A nanobody against a four-helix bundle protein

The surface our nanobody covers is a mostly helical face of a four-helix bundle protein from a Gemmatimonadota bacterium. It mixes aromatic and aliphatic side chains with charges of both signs.

Here is the target: MGDFKGLRAWQEAKSLVVSSHRAIAKLPSHERFRLGDQWRRAAESVALNIAEGASRSGPRQFRRYLDFALGSLHELEAILELVGALEYLPEQELRELRLRRANCARMVYGLFRKMSSSPAASSSHHTRPGSRRGPR

And here is the starting binder: QVQLQESGGGLVQPGGSLRLSCAASGSTFRIFSMGWYRQPPGKQREWVATIFFDGDPFYADSVKGRFAISRDNAKNTVYLQMNDLKPEDTAVYYCNADNRNVRSWGQGTQVTVSS

Backbone model:
């Protein structure tokens, strides 16, 4: 697992996991097993998918897991909007979480694009069955 | 698919200690987030602790400082060391392995803290 730790995308994803765990601890107790569980899983999924993708052979497989990570980042964006609408966190902490999520999404998407332009990836311009999973 | 088997539960007096183990079988143990949840009598299952695949632990406030989660990737095993046990720690404890694509639960092991 040491090879994924050098990826900036993973480092940002891990930082997002740590920040998320701290913030989840501040949610009302009735949310810790509801919205908090969804949040924890979404944040952890980002880092786990980057690490799993990095362990696979070739850019096509790595790109598949990066797409899963982007999906989790989209879910996390929605969760943070709900957290904001429900006023569960101080505004400053919520702004920092949104920024950290956005930075992570930018790095994961950049890495996803890089894996799409490699020689192995370009030979599969027709995407896998089930079409693309858009980052958002 | 990850299959999980818990052990180490039992009856213990307040202030006592137990160590729970969760053995994982299947591929890719090292890339899962592993954790412990518990279900107290008559209550909803609640999160206790998580150990990220890189070894970084996280705890619910109710157990922080008393419980320690660890993992041994060579043995595909996660541990929960439970110290200074209190009656409110009485629950069925479940091991969990989570990757966004795969989520697995163990069968549970009973922990009872009673004099």
């Amino acid at each position: 697992m040491g090879d994924f730790k050098g990826l900036r995308a993973w480092q940002e994803a891990k930082s997002l996991v740590v920040s998320s765990h701290r913030a989840i601890a501040k949610l009302p107790s009735h949310e810790r097993f509801r919205l908090g569980d969804q949040w924890r899983r979404a944040a952890e999924s980002v880092a786990l998918n980057i690490a799993e993708g990095a362990s696979r052979s070739g850019p096509r497989q790595f790109r598949r897991y990066l797409d899963f990570a982007l999906g989790s980042l989209h879910e996390l964006e929605a969760i943070l909007e709900l957290v904001g609408a429900l006023e569960y966190l101080p505004e400053q902490e919520l702004r920092e979480l949104r920024l950290r999520r956005a930075n992570c999404a930018r790095m994961v998407y950049g890495l996803f694009r890089k894996m799409s332009s490699s020689p192995a990836a370009s030979s599969s311009h027709h995407t896998r069955p089930g079409s693309r999973r858009g980052p958002r | 698919q990850v299959q999980l088997q818990e052990s180490g539960g039992g009856l213990v007096q307040p202030g006592g200690s137990l160590r729970l183990s969760c053995a994982a079988s299947g591929s890719t143990f090292r890339i899962f987030s592993m954790g412990w949840y518990r279900q107290p009598p008559g209550k909803q299952r609640e999160w206790v602790a998580t150990i990220f695949f890189d070894g970084d632990p996280f705890y619910a406030d109710s157990v922080k400082g008393r419980f320690a989660i660890s993992r041994d990737n060579a043995k595909n095993t996660v541990y929960l060391q439970m110290n200074d046990l209190k009656p409110e720690d009485t629950a069925v404890y479940y091991c969990n392995a989570d990757n966004r694509n795969v989520r697995s639960w163990g069968q549970g092991t009973q922990v009872t803290v009673s004099s």

Every structure and outcome here is computed, and none has been measured in the laboratory. Residues are numbered sequentially along each chain, with no antibody scheme.

At the start, the binder's CDR2 loop lies over the region around target Trp10, Lys14 and Val18. CDR3 reaches charged target residues such as Asp37 and Arg41, and the framework covers target Phe33. Each set of swaps is made on the best binder so far, which we call the working design.

We begin in CDR3 with Asn99Thr, which is expected to improve binding greatly. The asparagine only grazes target Leu48, and the threonine has no lasting contact, so local contacts do not explain the gain. The whole binder shifts, however. Its Phe32 settles against target Trp10, Glu44 and Ala47, while its Ser33 and Phe52 let go of target Glu44 and its Tyr37 loses a hydrogen bond to target Asp37. The benefit may come from this new seating. We keep Thr99.

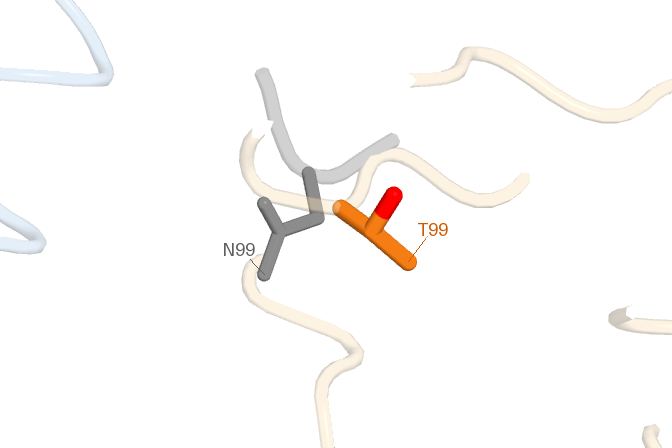
Asn99Thr, with the old binder laid onto the new pose, the old side chain gray and the new one orange; target residues, blue in close-ups, are too distant to appear here. Each close-up shows one of several predicted models, with close polar atoms joined by dashes; the discussion ignores those that don't recur across predictions.

Next come Arg30Gly in CDR1 and Asp98Arg and Arg103Tyr in CDR3. The model says they strengthen the interface. In the shifted pose, binder Asp98 sits near target Glu44 and binder Arg103 near target Arg40, each facing its own kind of charge. Now Arg98 forms a salt bridge with Glu44 and a hydrogen bond to target Ser45, while Tyr103 lies against target Arg41 and Glu44, hydrogen bonding to the latter. Position 30 makes no steady contact either way. Trading repulsion for attraction is a likely explanation, though we cannot divide the credit. All three swaps go forward.

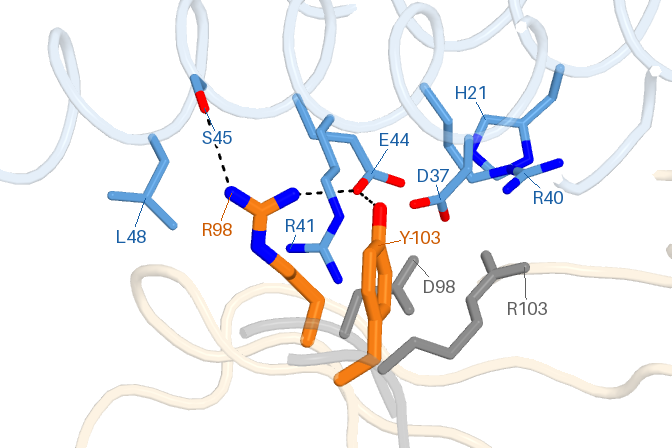
Asp98Arg and Arg103Tyr, with target residues including Arg40, Arg41, Glu44 and Ser45.

Now take Phe53Arg and Phe58Ile in CDR2, with Tyr103Trp in CDR3. Between this variant and the working design, the better predicted binder is the working design, by far. There, Phe53 rests on target Phe4 and Trp10, Phe58 on target Val18 and His21, and Tyr103 on target Arg41 and Glu44. The variant cannot be placed reliably, so we have no new contacts to read. Losing aromatic packing is only a plausible cause.

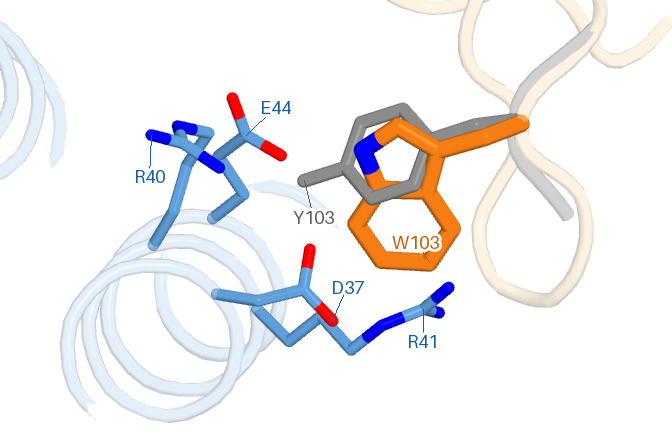
Tyr103Trp, with the variant laid onto the earlier pose, beside target Asp37, Arg40, Arg41 and Glu44.

Introduced together, Phe58Tyr and Tyr103Asp are a large setback for predicted binding. Tyr58 still meets target Val18 and His21. Asp103 gains a salt bridge to target Arg41 but gives up the tyrosine's packing and its hydrogen bond to target Glu44. Binder Arg98 also loses its bond to target Ser45 and ends up near the like-charged Arg41. That points toward trouble in CDR3, although neither swap is isolated. We keep neither.

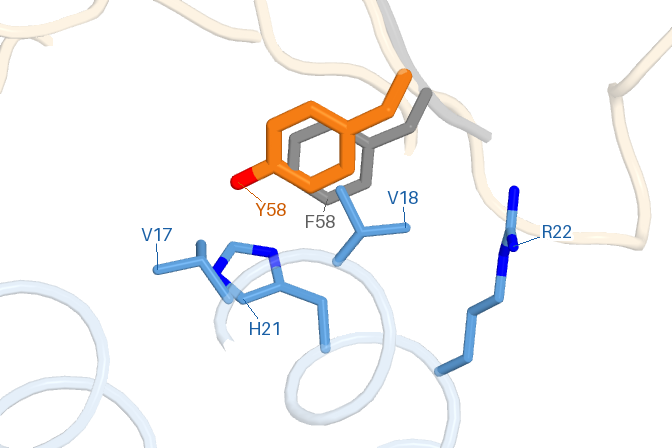
Phe58Tyr beside target Val17, Val18, His21 and Arg22.

When Asp56Trp in CDR2 is modeled, the complex is destabilized. The aspartate both touches target Lys14 and pairs with its charge, whereas the neutral tryptophan only touches it. Elsewhere, binder Phe32, Trp47 and Phe52 lose contact with target Glu44, Arg22 and Val18, respectively, though binder Asp54 picks up target Lys5. This wider loosening may matter more than the salt bridge. Asp56 stays.

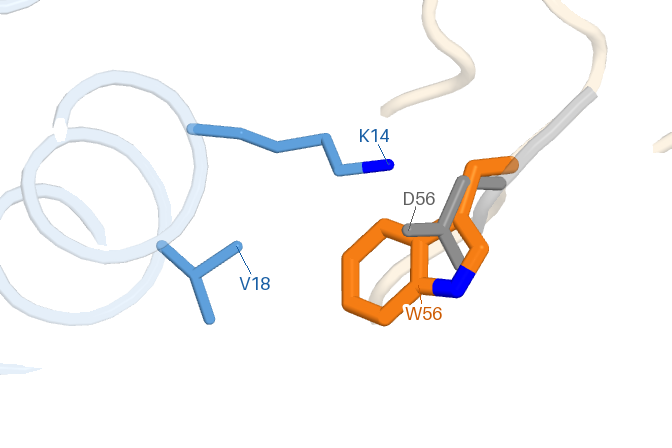
Asp56Trp beside target Lys14 and Val18.

With Ser33Leu in CDR1 and Val102Gly in CDR3, predicted binding is enhanced. Ser33 has no steady partner, but the longer leucine reaches target Glu44, a reminder that charged side chains also offer carbon atoms to lean on. Position 102 stays off the target before and after. Binder Phe32 leaves Glu44, and binder Arg98 adds a hydrogen bond to the backbone of target Arg41. Leucine may fill a gap, or glycine may let the loop relax. Both join the working design.

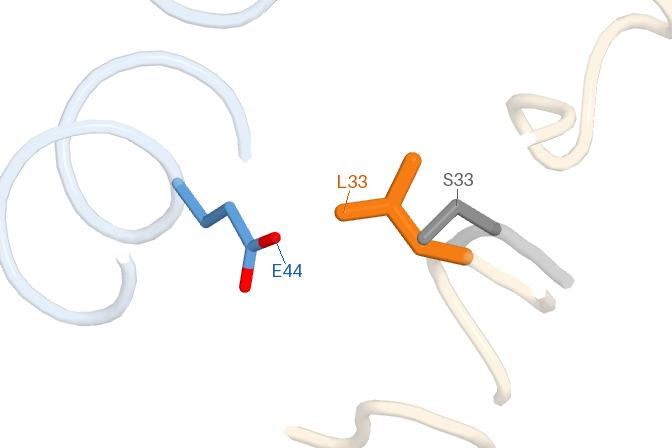
Ser33Leu beside target Glu44.

Arg100His, in CDR3, is expected to leave binding about as it is. The arginine lies along target Leu48 and Glu52, with a salt bridge to Glu52 and a hydrogen bond to target Asn49. Histidine keeps the packing and hydrogen bonds to Glu52, which apparently suffices. With no clear gain, we retain Arg100.

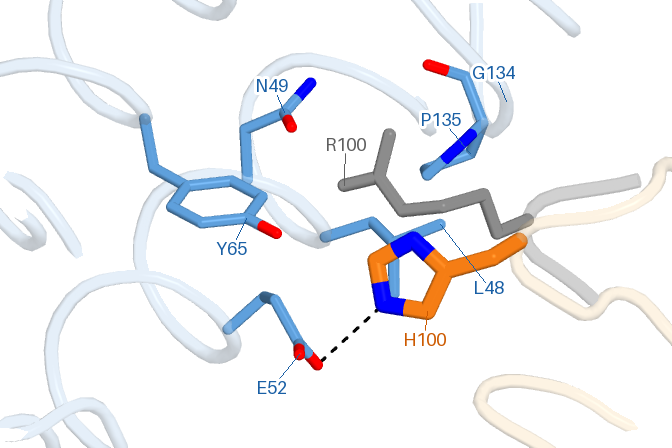
Arg100His, with target residues including Leu48, Asn49, Glu52 and Tyr65.

Asp56Trp comes up again, now alongside Leu33 and Gly102, and the model says it leaves the interface about as strong. The salt bridge to target Lys14 disappears as before, but the tryptophan rests on both Lys14 and target Val18, and nothing is lost elsewhere. So the cost of a swap can depend on the rest of the binder. The working design is unchanged.

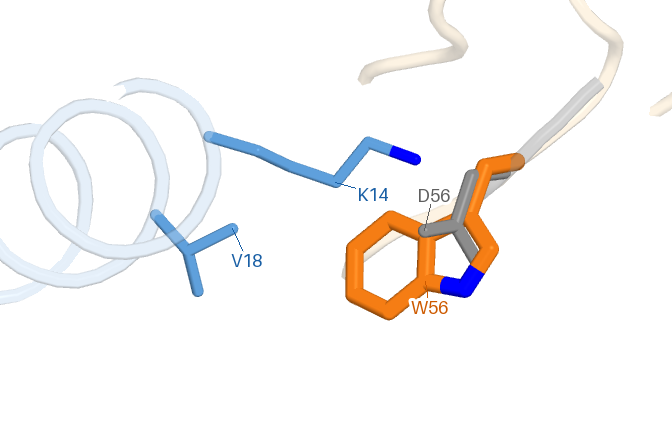
Asp56Trp with target Lys14 and Val18.

Compare the working design with a variant carrying Phe58Tyr and Arg98Phe, and the better predicted binder is the working design. Phe98 sits against target Glu44 and Leu48, but its ring cannot reproduce arginine's salt bridge or hydrogen bonds. Tyr58 keeps target Val18 while exchanging target His21 for Lys14, and binder Arg100 loses its packing against target Glu52. Either swap could be responsible, and both are dropped.

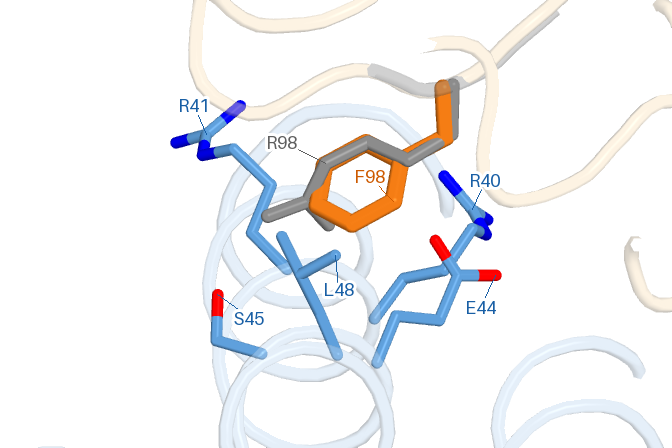
Arg98Phe among target Arg40, Arg41, Glu44, Ser45 and Leu48.

Introduced into CDR2, Phe52Leu and Phe58Gly are a major setback for computed binding. Phe52 spans target Lys14, Val17 and Val18, whereas leucine reaches only Lys14. Glycine, with no side chain, just brushes Val18 and abandons target His21. Farther away, binder Trp105 loses target Phe33, and binder Arg98 its bond to the target backbone. Uncovering the hydrophobic valines is probably costly, and both phenylalanines stay.

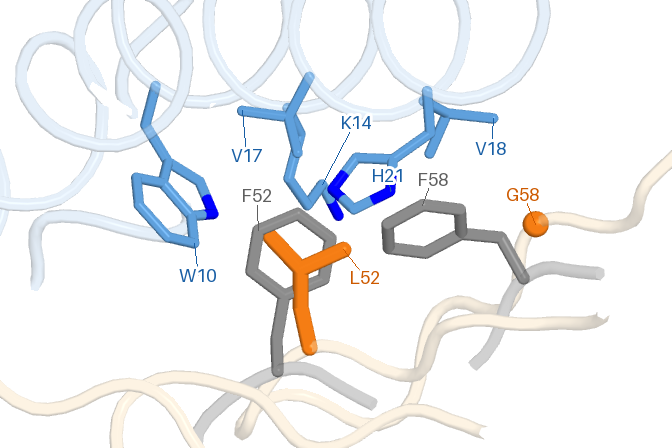
Phe52Leu and Phe58Gly, with target Trp10, Lys14, Val17, Val18 and His21.

When Phe58Val is modeled alone, the complex becomes less stable. Valine still meets target Val18 but no longer reaches target His21. Binder Thr50 now touches and hydrogen bonds to that histidine, evidently without making up the difference. This suggests that position 58 needs a ring's reach as well as hydrophobicity. We keep Phe58.

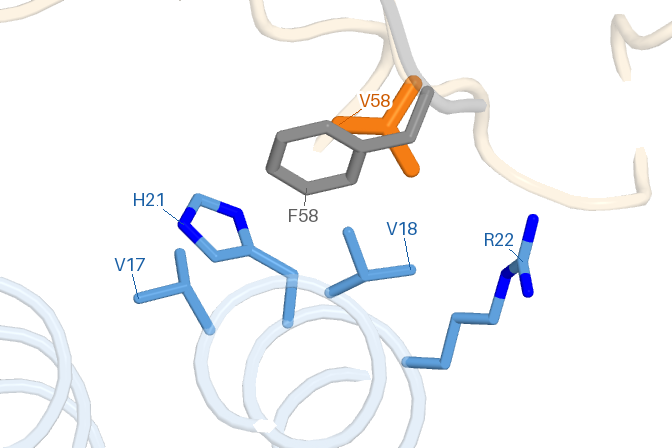
Phe58Val beside target Val17, Val18, His21 and Arg22.

With Asp56Ser, predicted binding is roughly preserved. A hydrogen bond to target Lys14 replaces the salt bridge and packing, and binder Arg100 stops leaning on target Glu52. A negative charge at position 56 therefore seems dispensable in this setting, perhaps because binder Asp54 also pairs with Lys14. The swap is not adopted.

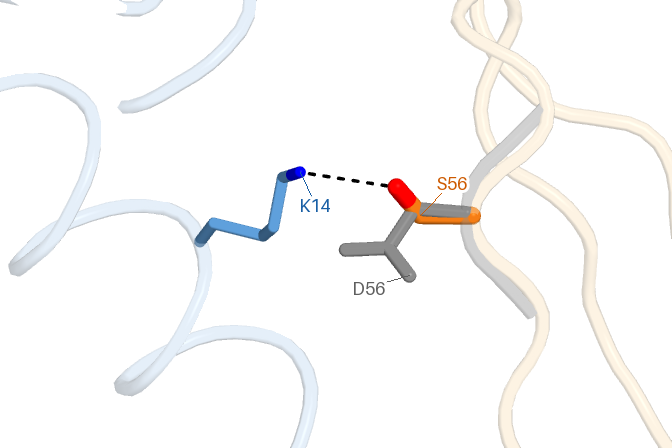
Asp56Ser beside target Lys14.

A design combining Asp54Gln and Phe58Tyr in CDR2 with Thr99Leu in CDR3 is expected to bind far more weakly. Gln54 gives up the salt bridge with target Lys14 and touches target Lys5. Tyr58 holds target Val18 but loses His21, and Leu99, like threonine, only skims target Leu48. Binder Phe53 also parts from target Trp10. We cannot single out a culprit, and none of the swaps goes forward.

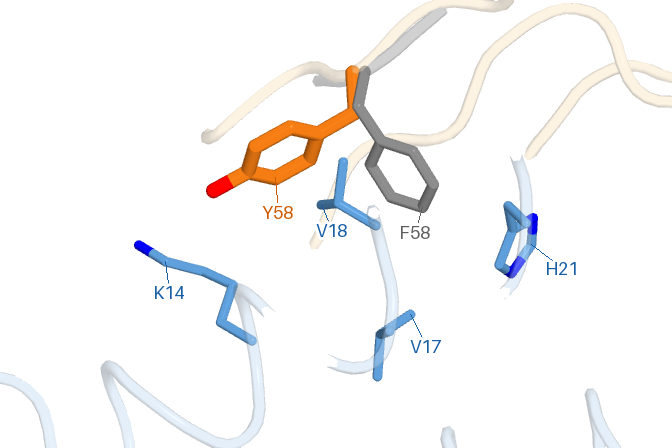
Phe58Tyr beside target Lys14, Val17, Val18 and His21.

Introduced by itself, Asp54Glu is an essentially neutral change for predicted binding. Glutamate likewise trades the bridge to target Lys14 for contact with target Lys5, and binder Phe53 again loses target Trp10. Those losses alone, then, are unlikely to explain the previous design's large drop. We stay with Asp54.

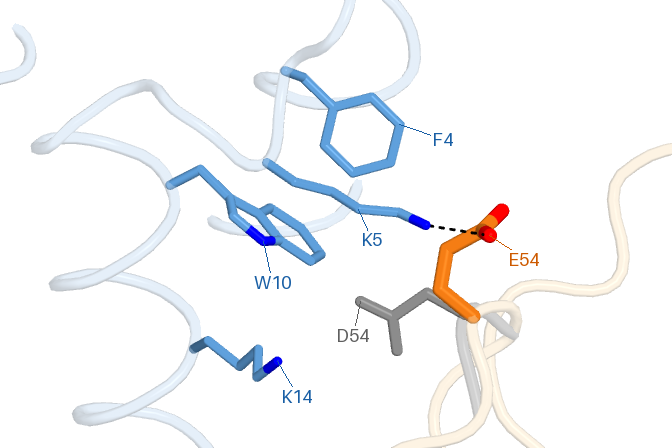
Asp54Glu among target Phe4, Lys5, Trp10 and Lys14.

For Arg98Asn in CDR3, the model says the interface weakens. The shorter, neutral asparagine hydrogen bonds to target Glu44, but loses the salt bridge and the bonds to target Ser45 and the Arg41 backbone. A new contact between binder Tyr103 and target Arg40 does not compensate. Arginine's length and charge probably both count, and it remains.

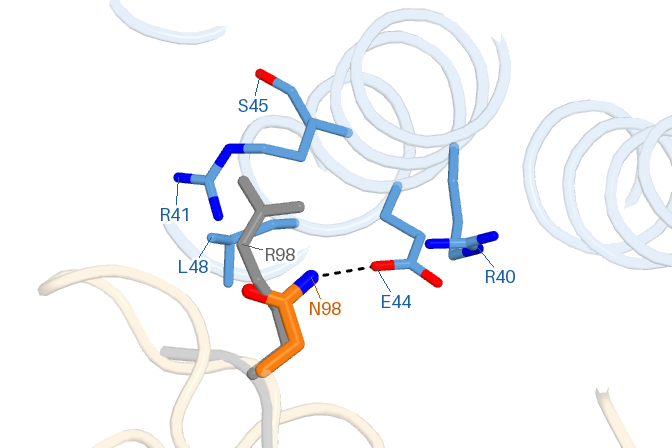
Arg98Asn among target Arg40, Arg41, Glu44, Ser45 and Leu48.

The best design overall carries Arg30Gly, Ser33Leu, Asp98Arg, Asn99Thr, Val102Gly and Arg103Tyr. It is predicted to bind far better than the starting binder, and its interface is modeled with confidence.

Here is its sequence: QVQLQESGGGLVQPGGSLRLSCAASGSTFGIFLMGWYRQPPGKQREWVATIFFDGDPFYADSVKGRFAISRDNAKNTVYLQMNDLKPEDTAVYYCNARTRNGYSWGQGTQVTVSS

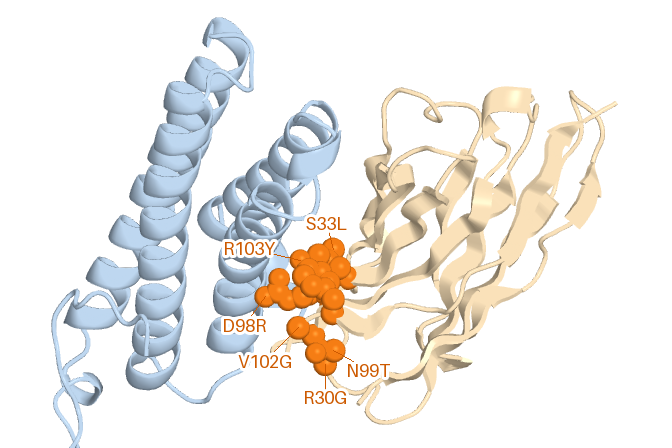
The whole final complex, with the target pale blue, the binder pale orange and side chains that differ from the start as orange spheres.

So what does this target want? The predictions favor aromatic cover for its hydrophobic patches: binder Phe52 and Phe58 across target Val17, Val18 and His21, and binder Phe32 and Phe53 around target Trp10, with the framework covering target Phe33. Around target Glu44 they favor a long, positive arginine at binder position 98, accompanied by Tyr103 and Leu33, each of which arrived with other swaps. They also favor Thr99, apparently for its effect on the pose.

There is some freedom at binder positions 54, 56 and 100, which accept glutamate, serine and histidine, respectively. The predictions argue against shrinking Phe58, replacing Arg98 with a neutral side chain and, more tentatively, setting like charges against target Arg40 or Glu44.